Interviewer: The target is a transcriptional regulator from Actinomycetes.

Target sequence: MTTSGRPLKDILPNVIHSPIRLSILGVLNQVDQIYFSDLKGLIGVSDAELSRQLRVLEQDHIVAISKRRENRKSVTVVSLTEDGRSRFEDYLSELNTIVNGRL

Starting binder: EEEEEEERRRKIERKIEKILRFARRFAKRIKKWLKRMRRRGSPFRKGLSEDELESKLKRFFARMFIVMALLVLEDPDFDFDFDDDDDDD

Predicted starting complex, target first:
């Protein structure tokens, strides 16, 4: 498939429209798990915005959200599912192909 | 008249600046987070050094920002879903 004749926006999935969602997935792809609080600090959004983004990803079975007790505190831990990691890596492969073909 | 071309150029410049601001803020947050991890003494992902994690994150986001810039150059009306309403000024 030649991509040079089509607008870039028609080739890439809608996830590229959300730098926030891409940033979440990029961080999650580099770790086994991360605290919600650390992820929020890395992405730089409100609790409500991060929760909203994670709910969308959880509904699509891309992320897993776990509540745990650590040192008498309730903490929330986020990770990619096995399917989510596979789908994101497929996305990265497509992204790299487009970048290398456009650069 | 050259006015339409100048306005198109300014629109592209404004969107590129938004992308750069997001990138700079994110780079600061990565650095801050890595300092917290160092103090804890325990990385979340087994076998991955702090330097490897930083390098992988920087590479991923550099490529993401390149794609965003290419999208704006191809279609200046392309709009990203940024959240600028955090408490950090």
């Amino acid at each position: 498939m030649t991509t040079s004749g089509r607008p870039l926006k028609d080739i890439l999935p809608n996830v590229i429209h959300s730098p926030i969602r891409l940033s979440i997935l990029g961080v999650l792809n580099q770790v086994d798990q991360i605290y919600f609080s650390d992820l929020k600090g890395l992405i730089g959004v409100s609790d409500a915005e991060l929760s909203r983004q994670l709910r969308v990803l959880e509904q699509d079975h891309i992320v897993a959200i776990s509540k745990r007790r650590e040192n008498r505190k309730s903490v929330t831990v986020v990770s990619l599912t096995e399917d989510g990691r596979s789908r994101f890596e497929d996305y990265l492969s497509e992204l790299n192909t487009i970048v290398n073909g456009r650069l | 008249e050259e006015e339409e071309e100048e306005e198109r150029r300014r629109k592209i410049e404004r969107k590129i600046e938004k992308i750069l601001r997001f990138a700079r803020r994110f780079a600061k947050r990565i650095k801050k987070w890595l300092k917290r991890m160092r103090r804890r003494g325990s990385p979340f992902r087994k076998g991955l050094s702090e330097d490897e994690l930083e390098s992988k994150l920087k590479r991923f986001f550099a490529r993401m920002f390149i794609v965003m810039a290419l999208l704006v150059l191809e279609d200046p009306d392309f709009d990203f879903d940024f959240d600028d309403d955090d408490d950090d000024d």

Designer: Every structure and binding effect here is computed, not measured.

Interviewer: The first candidate is M68K. The binder's M68, in its second helix, rests against target P19. What happens?

Designer: Predicted affinity falls, so the starting design remains the incumbent. Lysine only grazes target I16, H17, S18 and L22. A charged tip probably suits the proline ring less well than methionine's nonpolar chain.

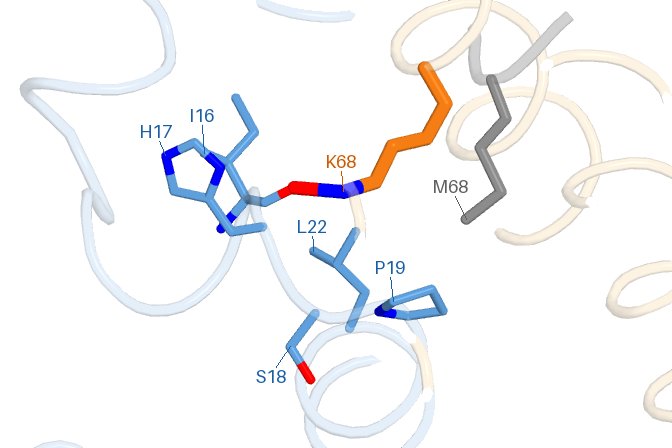
M68K near target I16, H17, S18, P19 and L22, with the old side chain gray, the new one orange and target residues blue. In every panel, a dashed line is a polar contact in that particular model; the discussion ignores those that don't recur across predictions.

Interviewer: Next door is V67F. The valine touches target I16 and L95.

Designer: Computed binding goes up, making this the incumbent. Phenylalanine keeps those partners and reaches target L8, L12 and I98. The larger ring seems to fill a hydrophobic pocket that valine leaves partly empty.

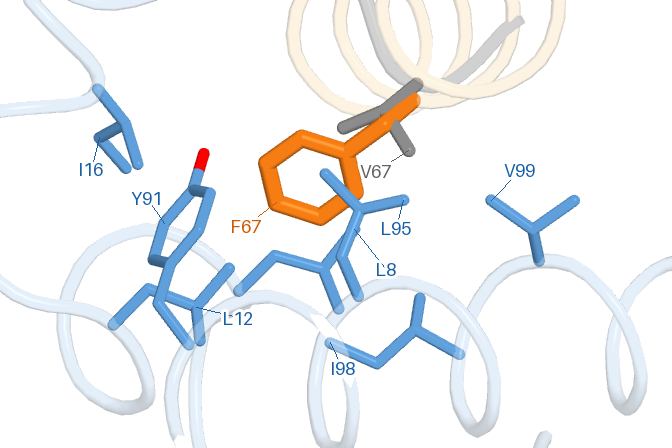
V67F amid target L8, L12, I16, L95 and I98.

Interviewer: What about R29V+F67T? F67 occupies that pocket, while R29, in the binder's first helix, lies along target L42, I43 and G44 and hydrogen-bonds to the I43 backbone.

Designer: The calculation disfavors it, and we keep the incumbent. V29 retains only target L42, and T67 only L95. Both shorter side chains give up contact, so either could be responsible.

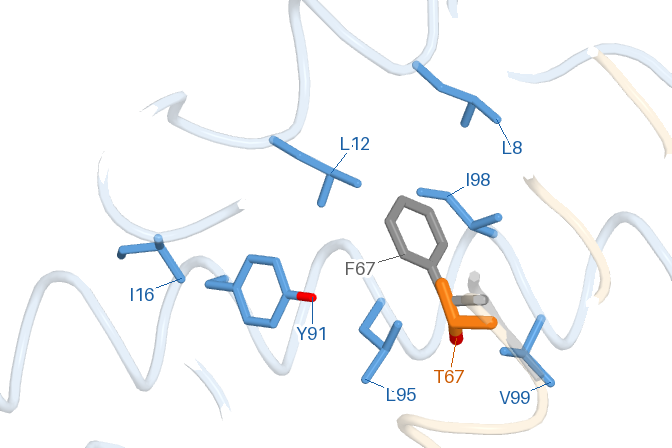
F67T amid target L8, L12, I16, L95 and I98.

Interviewer: Consider F26Y+P43D+L71Y. F26 meets target L42, L71 meets target L8, and the binder's loop residue P43 has no steady partner.

Designer: Predicted affinity hardly moves, so the incumbent stays. Y26 hydrogen-bonds to target S23 and the I43 backbone, D43 bonds to target Q33, and Y71 merely brushes target I16. The new bonds may only repay the cost of taking polar groups out of water.

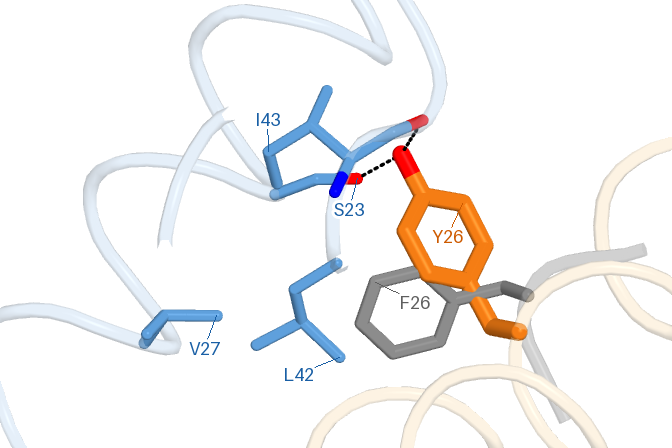
F26Y beside target S23, V27, L42 and I43.

Interviewer: F44L+D81V alters two binder loops. F44 leans on target Q33 and Y35; D81 touches target S18 and forms a backbone hydrogen bond with H17.

Designer: The pair is predicted to be tolerated, but isn't adopted. L44 just skims target D32. V81 keeps the H17 bond, which needs no particular side chain, and that may explain why valine is accepted.

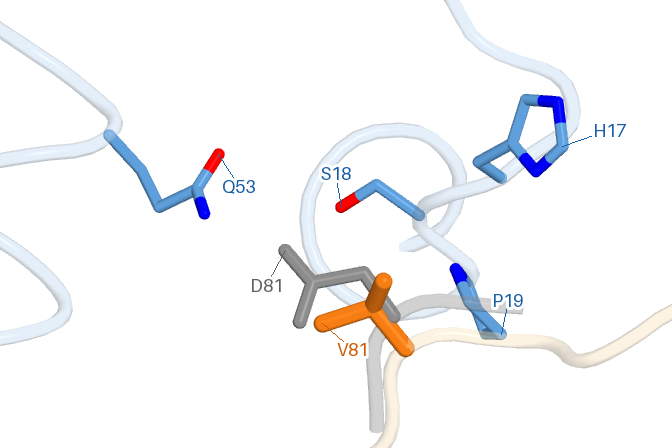
D81V near target H17, S18 and P19.

Interviewer: And F44G+K46R? Besides F44, this replaces loop residue K46, which lies against target Q30 and V31 and bonds to the N29 backbone, near the like-charged R85.

Designer: Computed binding is about level, leaving the incumbent in place. G44 makes a backbone hydrogen bond with target D32, and R46 contacts Q30, V31 and D32, still near R85. The ring at binder position 44 appears dispensable.

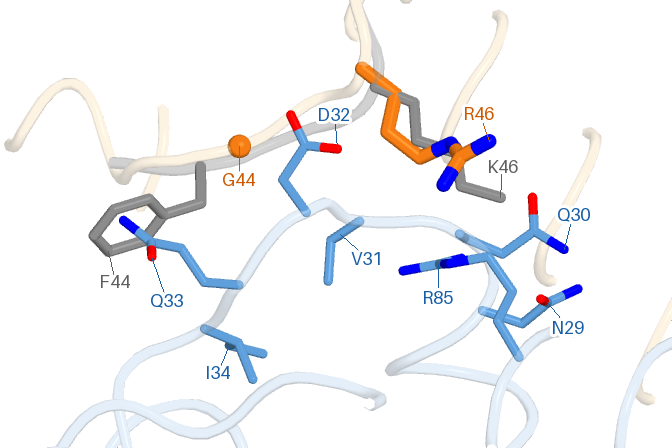
K46R+F44G beside target N29, Q30, V31, D32, Q33 and R85.

Interviewer: In the second helix, K56 touches target Q30, and F61 covers target S23 and V27. How does K56D+F61K fare?

Designer: Predicted affinity falls sharply, and the candidate is dropped. The binder can't be placed reliably, so the new contacts are unknown. Putting charge against nonpolar V27 is a plausible cause, but K56D may contribute.

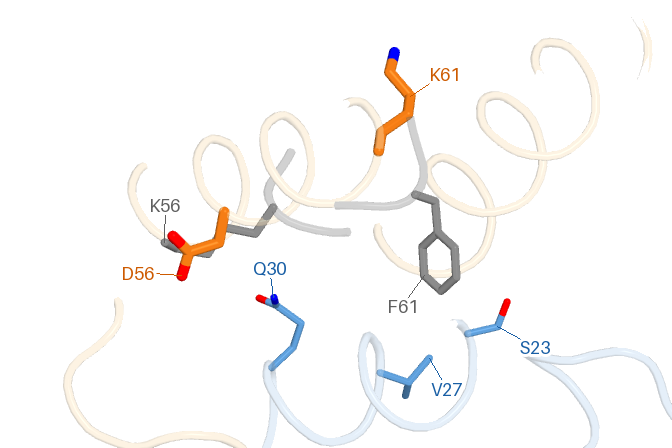
F61K+K56D with target S23, V27 and Q30.

Interviewer: Now E1G+W33Q+D85A. W33, in the first helix, sits on target I34, D38 and L42; the binder's E1 and D85 have no lasting target contacts.

Designer: This is favored by the calculation and becomes the incumbent. Binder Q33 settles against target G41 and L42, while G1 and A85 stay unengaged. Target D38 loses its salt bridge with binder R36 but gains binder M37 and S42 as partners. That rearrangement could help, as could shedding negative charge; the contacts don't settle it.

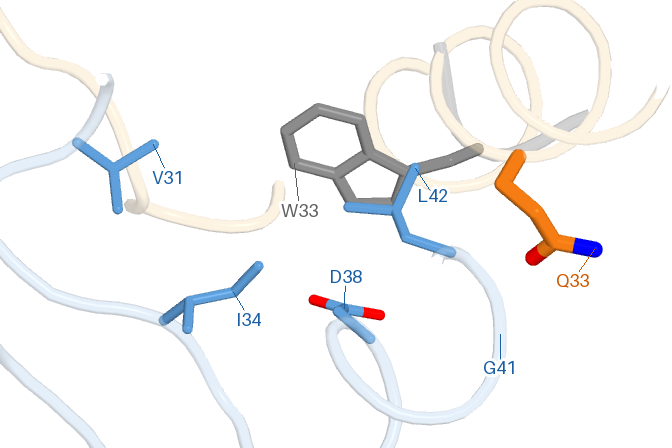
W33Q near target I34, D38, G41 and L42.

Interviewer: Then R45T+K46R+D79E, all in loops. R45 grazes target D32, K46 contacts target V31 and D32, and D79 has a backbone hydrogen bond to target H17.

Designer: There is little predicted change, so the incumbent holds. T45 brushes target Q30, E79 preserves the H17 bond, and R46 adds a salt bridge to target D32. Such a bridge may be worth little if it is exposed to water.

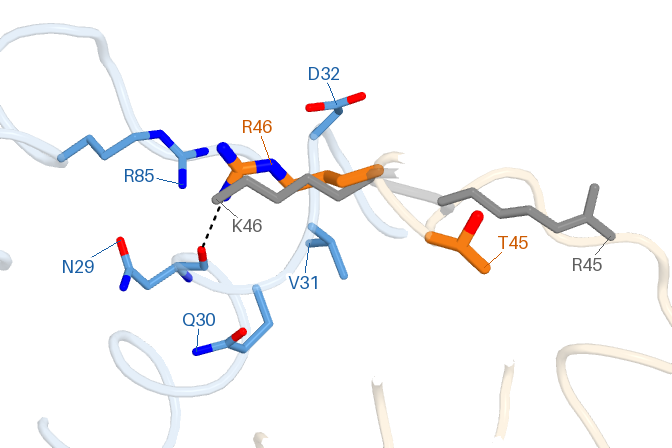
K46R+R45T beside target N29, Q30, V31, D32 and R85.

Interviewer: What of L34I+R45T+I66D? R45 again grazes target D32, while the helical residues L34 and I66 touch target L42 and V99, respectively.

Designer: It is predicted to diminish binding and is set aside. Neither I34 nor D66 holds a steady contact, and T45 only skims target V31 and D32. Since R45T appears in the previous, neutral candidate, I suspect the lost hydrophobic contacts, especially with aspartate introduced near V99.

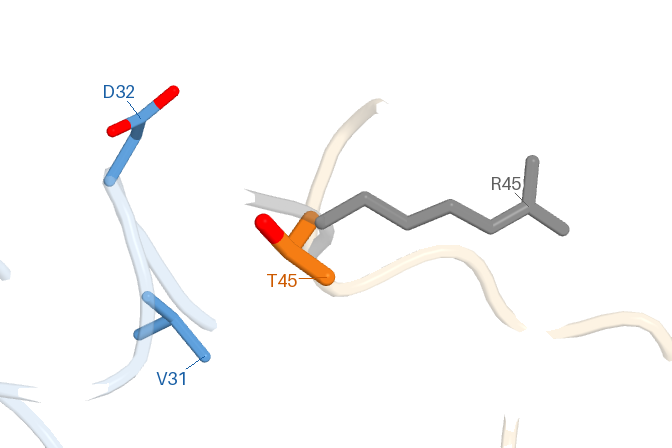
R45T near target V31 and D32.

Interviewer: Both substitutions in F22Q+Q33F are in the first helix. F22 rests on target P19 and I20, and binder Q33 on target G41 and L42.

Designer: Predicted affinity rises, giving a new incumbent. Q22 lets go of the target, while F33 covers target I34, D38 and L42, and the salt bridge from binder R36 to D38 returns. Phenylalanine may fit this patch better than glutamine, though its effect isn't separated from F22Q.

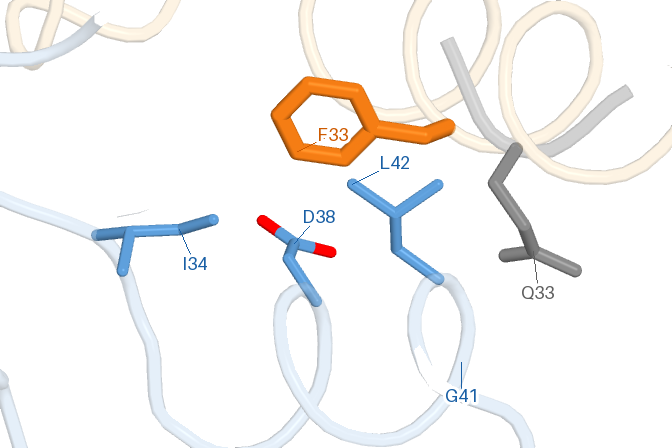
Q33F near target I34, D38, G41 and L42.

Interviewer: F60Y+R63K+M64R changes the second helix. F60 nestles among target L22, G26, F88 and L92; R63 touches target V99 and hydrogen-bonds to N96 and N100; M64 meets target L22 and S23.

Designer: Computed binding goes down steeply, so none is kept. Y60 bonds to the target's L22 backbone, R64 to its P19 backbone and S23, and K63 retains only the N96 bond. Burying a hydroxyl and a charge in a largely nonpolar groove probably costs more than the new bonds return.

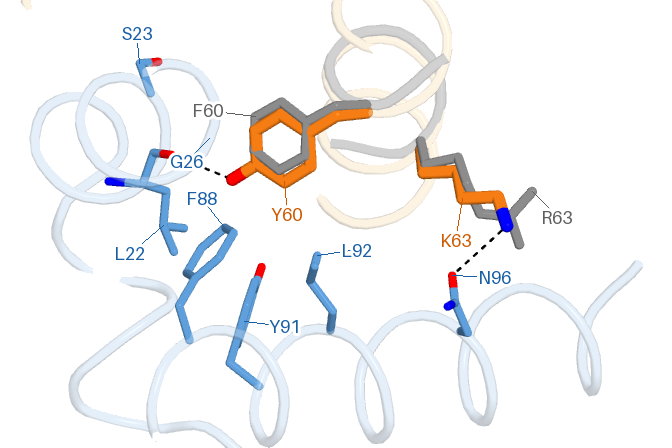
F60Y+R63K near target L22, G26, F88, L92 and N96.

Interviewer: How about R63L+F78I? R63 has those same partners, and the binder's loop residue F78 touches target I16.

Designer: The pair is predicted to be advantageous and takes over as incumbent. L63 lies against target L95, N96 and V99, while I78 moves to target H17. Nonpolar contact along this target helix may outweigh arginine's hydrogen bonds, although F78I could share the credit.

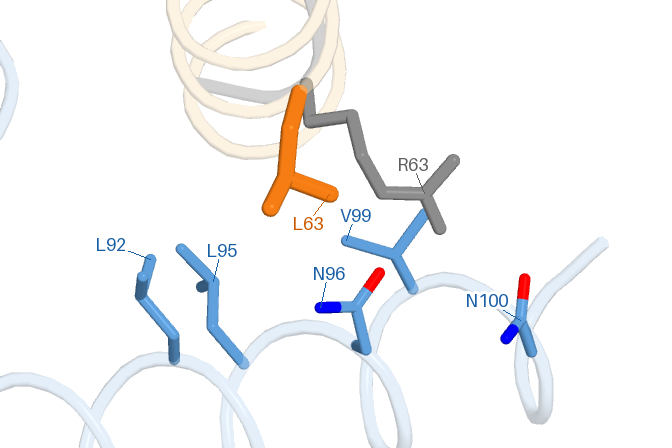
R63L beside target L95, N96, V99 and N100.

Interviewer: Take F33Y+F67Y+F82M. F33 covers target I34, D38 and L42; F67 contacts target L8, I16, L95 and V99; F82, in a loop, touches target P19.

Designer: That is predicted to be severely damaging, and the incumbent stands. Y33 shifts to target G41 and L42, Y67 loses target L8 while gaining I98, and M82 stays on P19. A hydroxyl may be unwelcome in the hydrophobic pocket around position 67, but no substitution is isolated here.

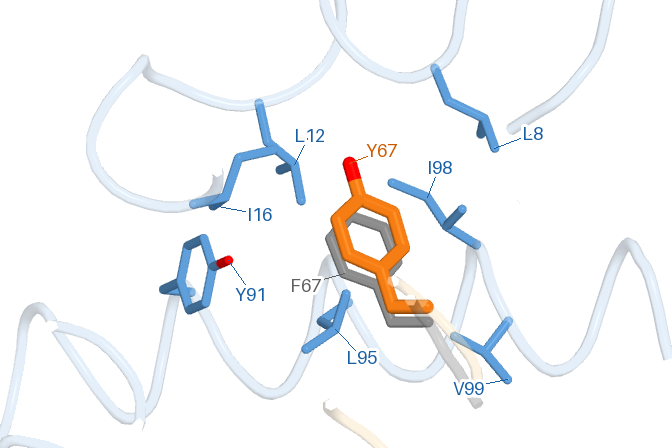
F67Y amid target L8, I16, L95, I98 and V99.

Interviewer: What does K46R do alone? The lysine contacts target Q30, V31 and D32 and bonds to the N29 backbone, close to R85.

Designer: Predicted affinity is essentially unchanged, so lysine stays. Arginine trades the wider contacts for a salt bridge with target D32, apparently an even exchange.

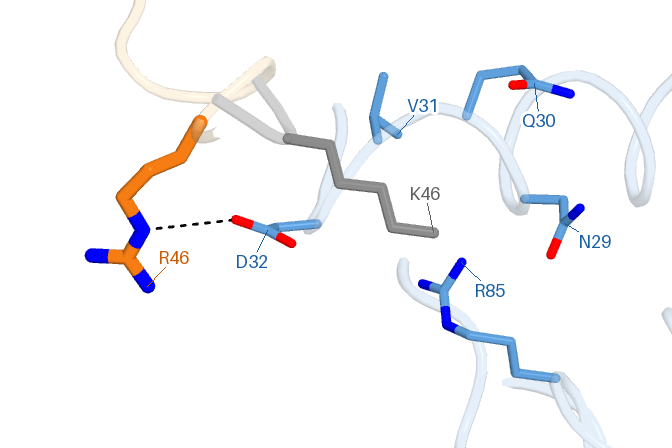
K46R near target N29, Q30, V31, D32 and R85.

Interviewer: And K46R+L71M? K46 starts as before, and L71, in the second helix, only brushes target I16.

Designer: The calculation finds little difference and the incumbent remains. R46 now just grazes target D32, while M71 sits more fully against target I16. Neither position seems very selective among these similar side chains.

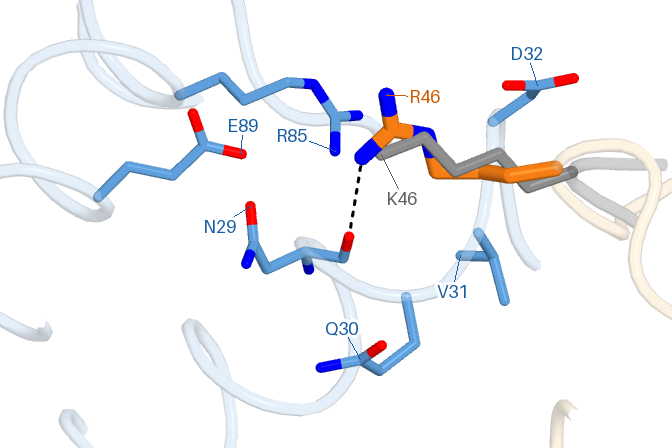
K46R beside target N29, Q30, V31, D32 and R85.

Interviewer: Which design is best overall?

Designer: The incumbent carrying E1G+F22Q+W33F+R63L+V67F+F78I+D85A. Its predicted binding is far better than the start's, and its interface is modelled with confidence.

Final binder: GEEEEEERRRKIERKIEKILRQARRFAKRIKKFLKRMRRRGSPFRKGLSEDELESKLKRFFALMFIFMALLVLEDPDIDFDFDDADDDD

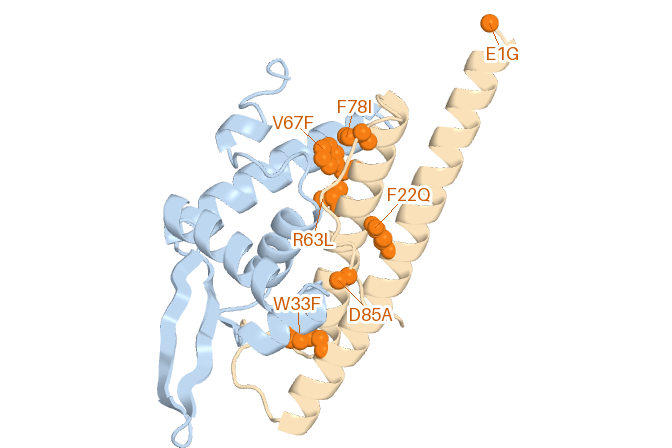
The whole final complex, with the target pale blue, the binder pale orange and side chains that differ from the start as orange spheres.

Interviewer: So what does this target want from a binder?

Designer: The predictions favor a nonpolar face on the binder's second helix: F60 against target L22, F88 and L92, F61 on V27, L63 and I66 by V99, M64 on L22, and M68 on P19. The clearest single gain is phenylalanine at binder position 67, among target L8, I16 and L95.

On the first helix, the favored design puts F26, I30 and F33 over the target's I34, L42 and I43 patch, with R36 and R40 pairing with target D38. The binder's tail adds F80 and F82 on target P19 and a backbone bond to H17. Binder positions 44, 46 and 71 look permissive.

The calculations argue against charge or hydroxyls on the second helix's nonpolar face, and against shrinking position 67, though much of that evidence comes from combined substitutions. Extra hydrogen bonds or salt bridges don't reliably raise predicted affinity.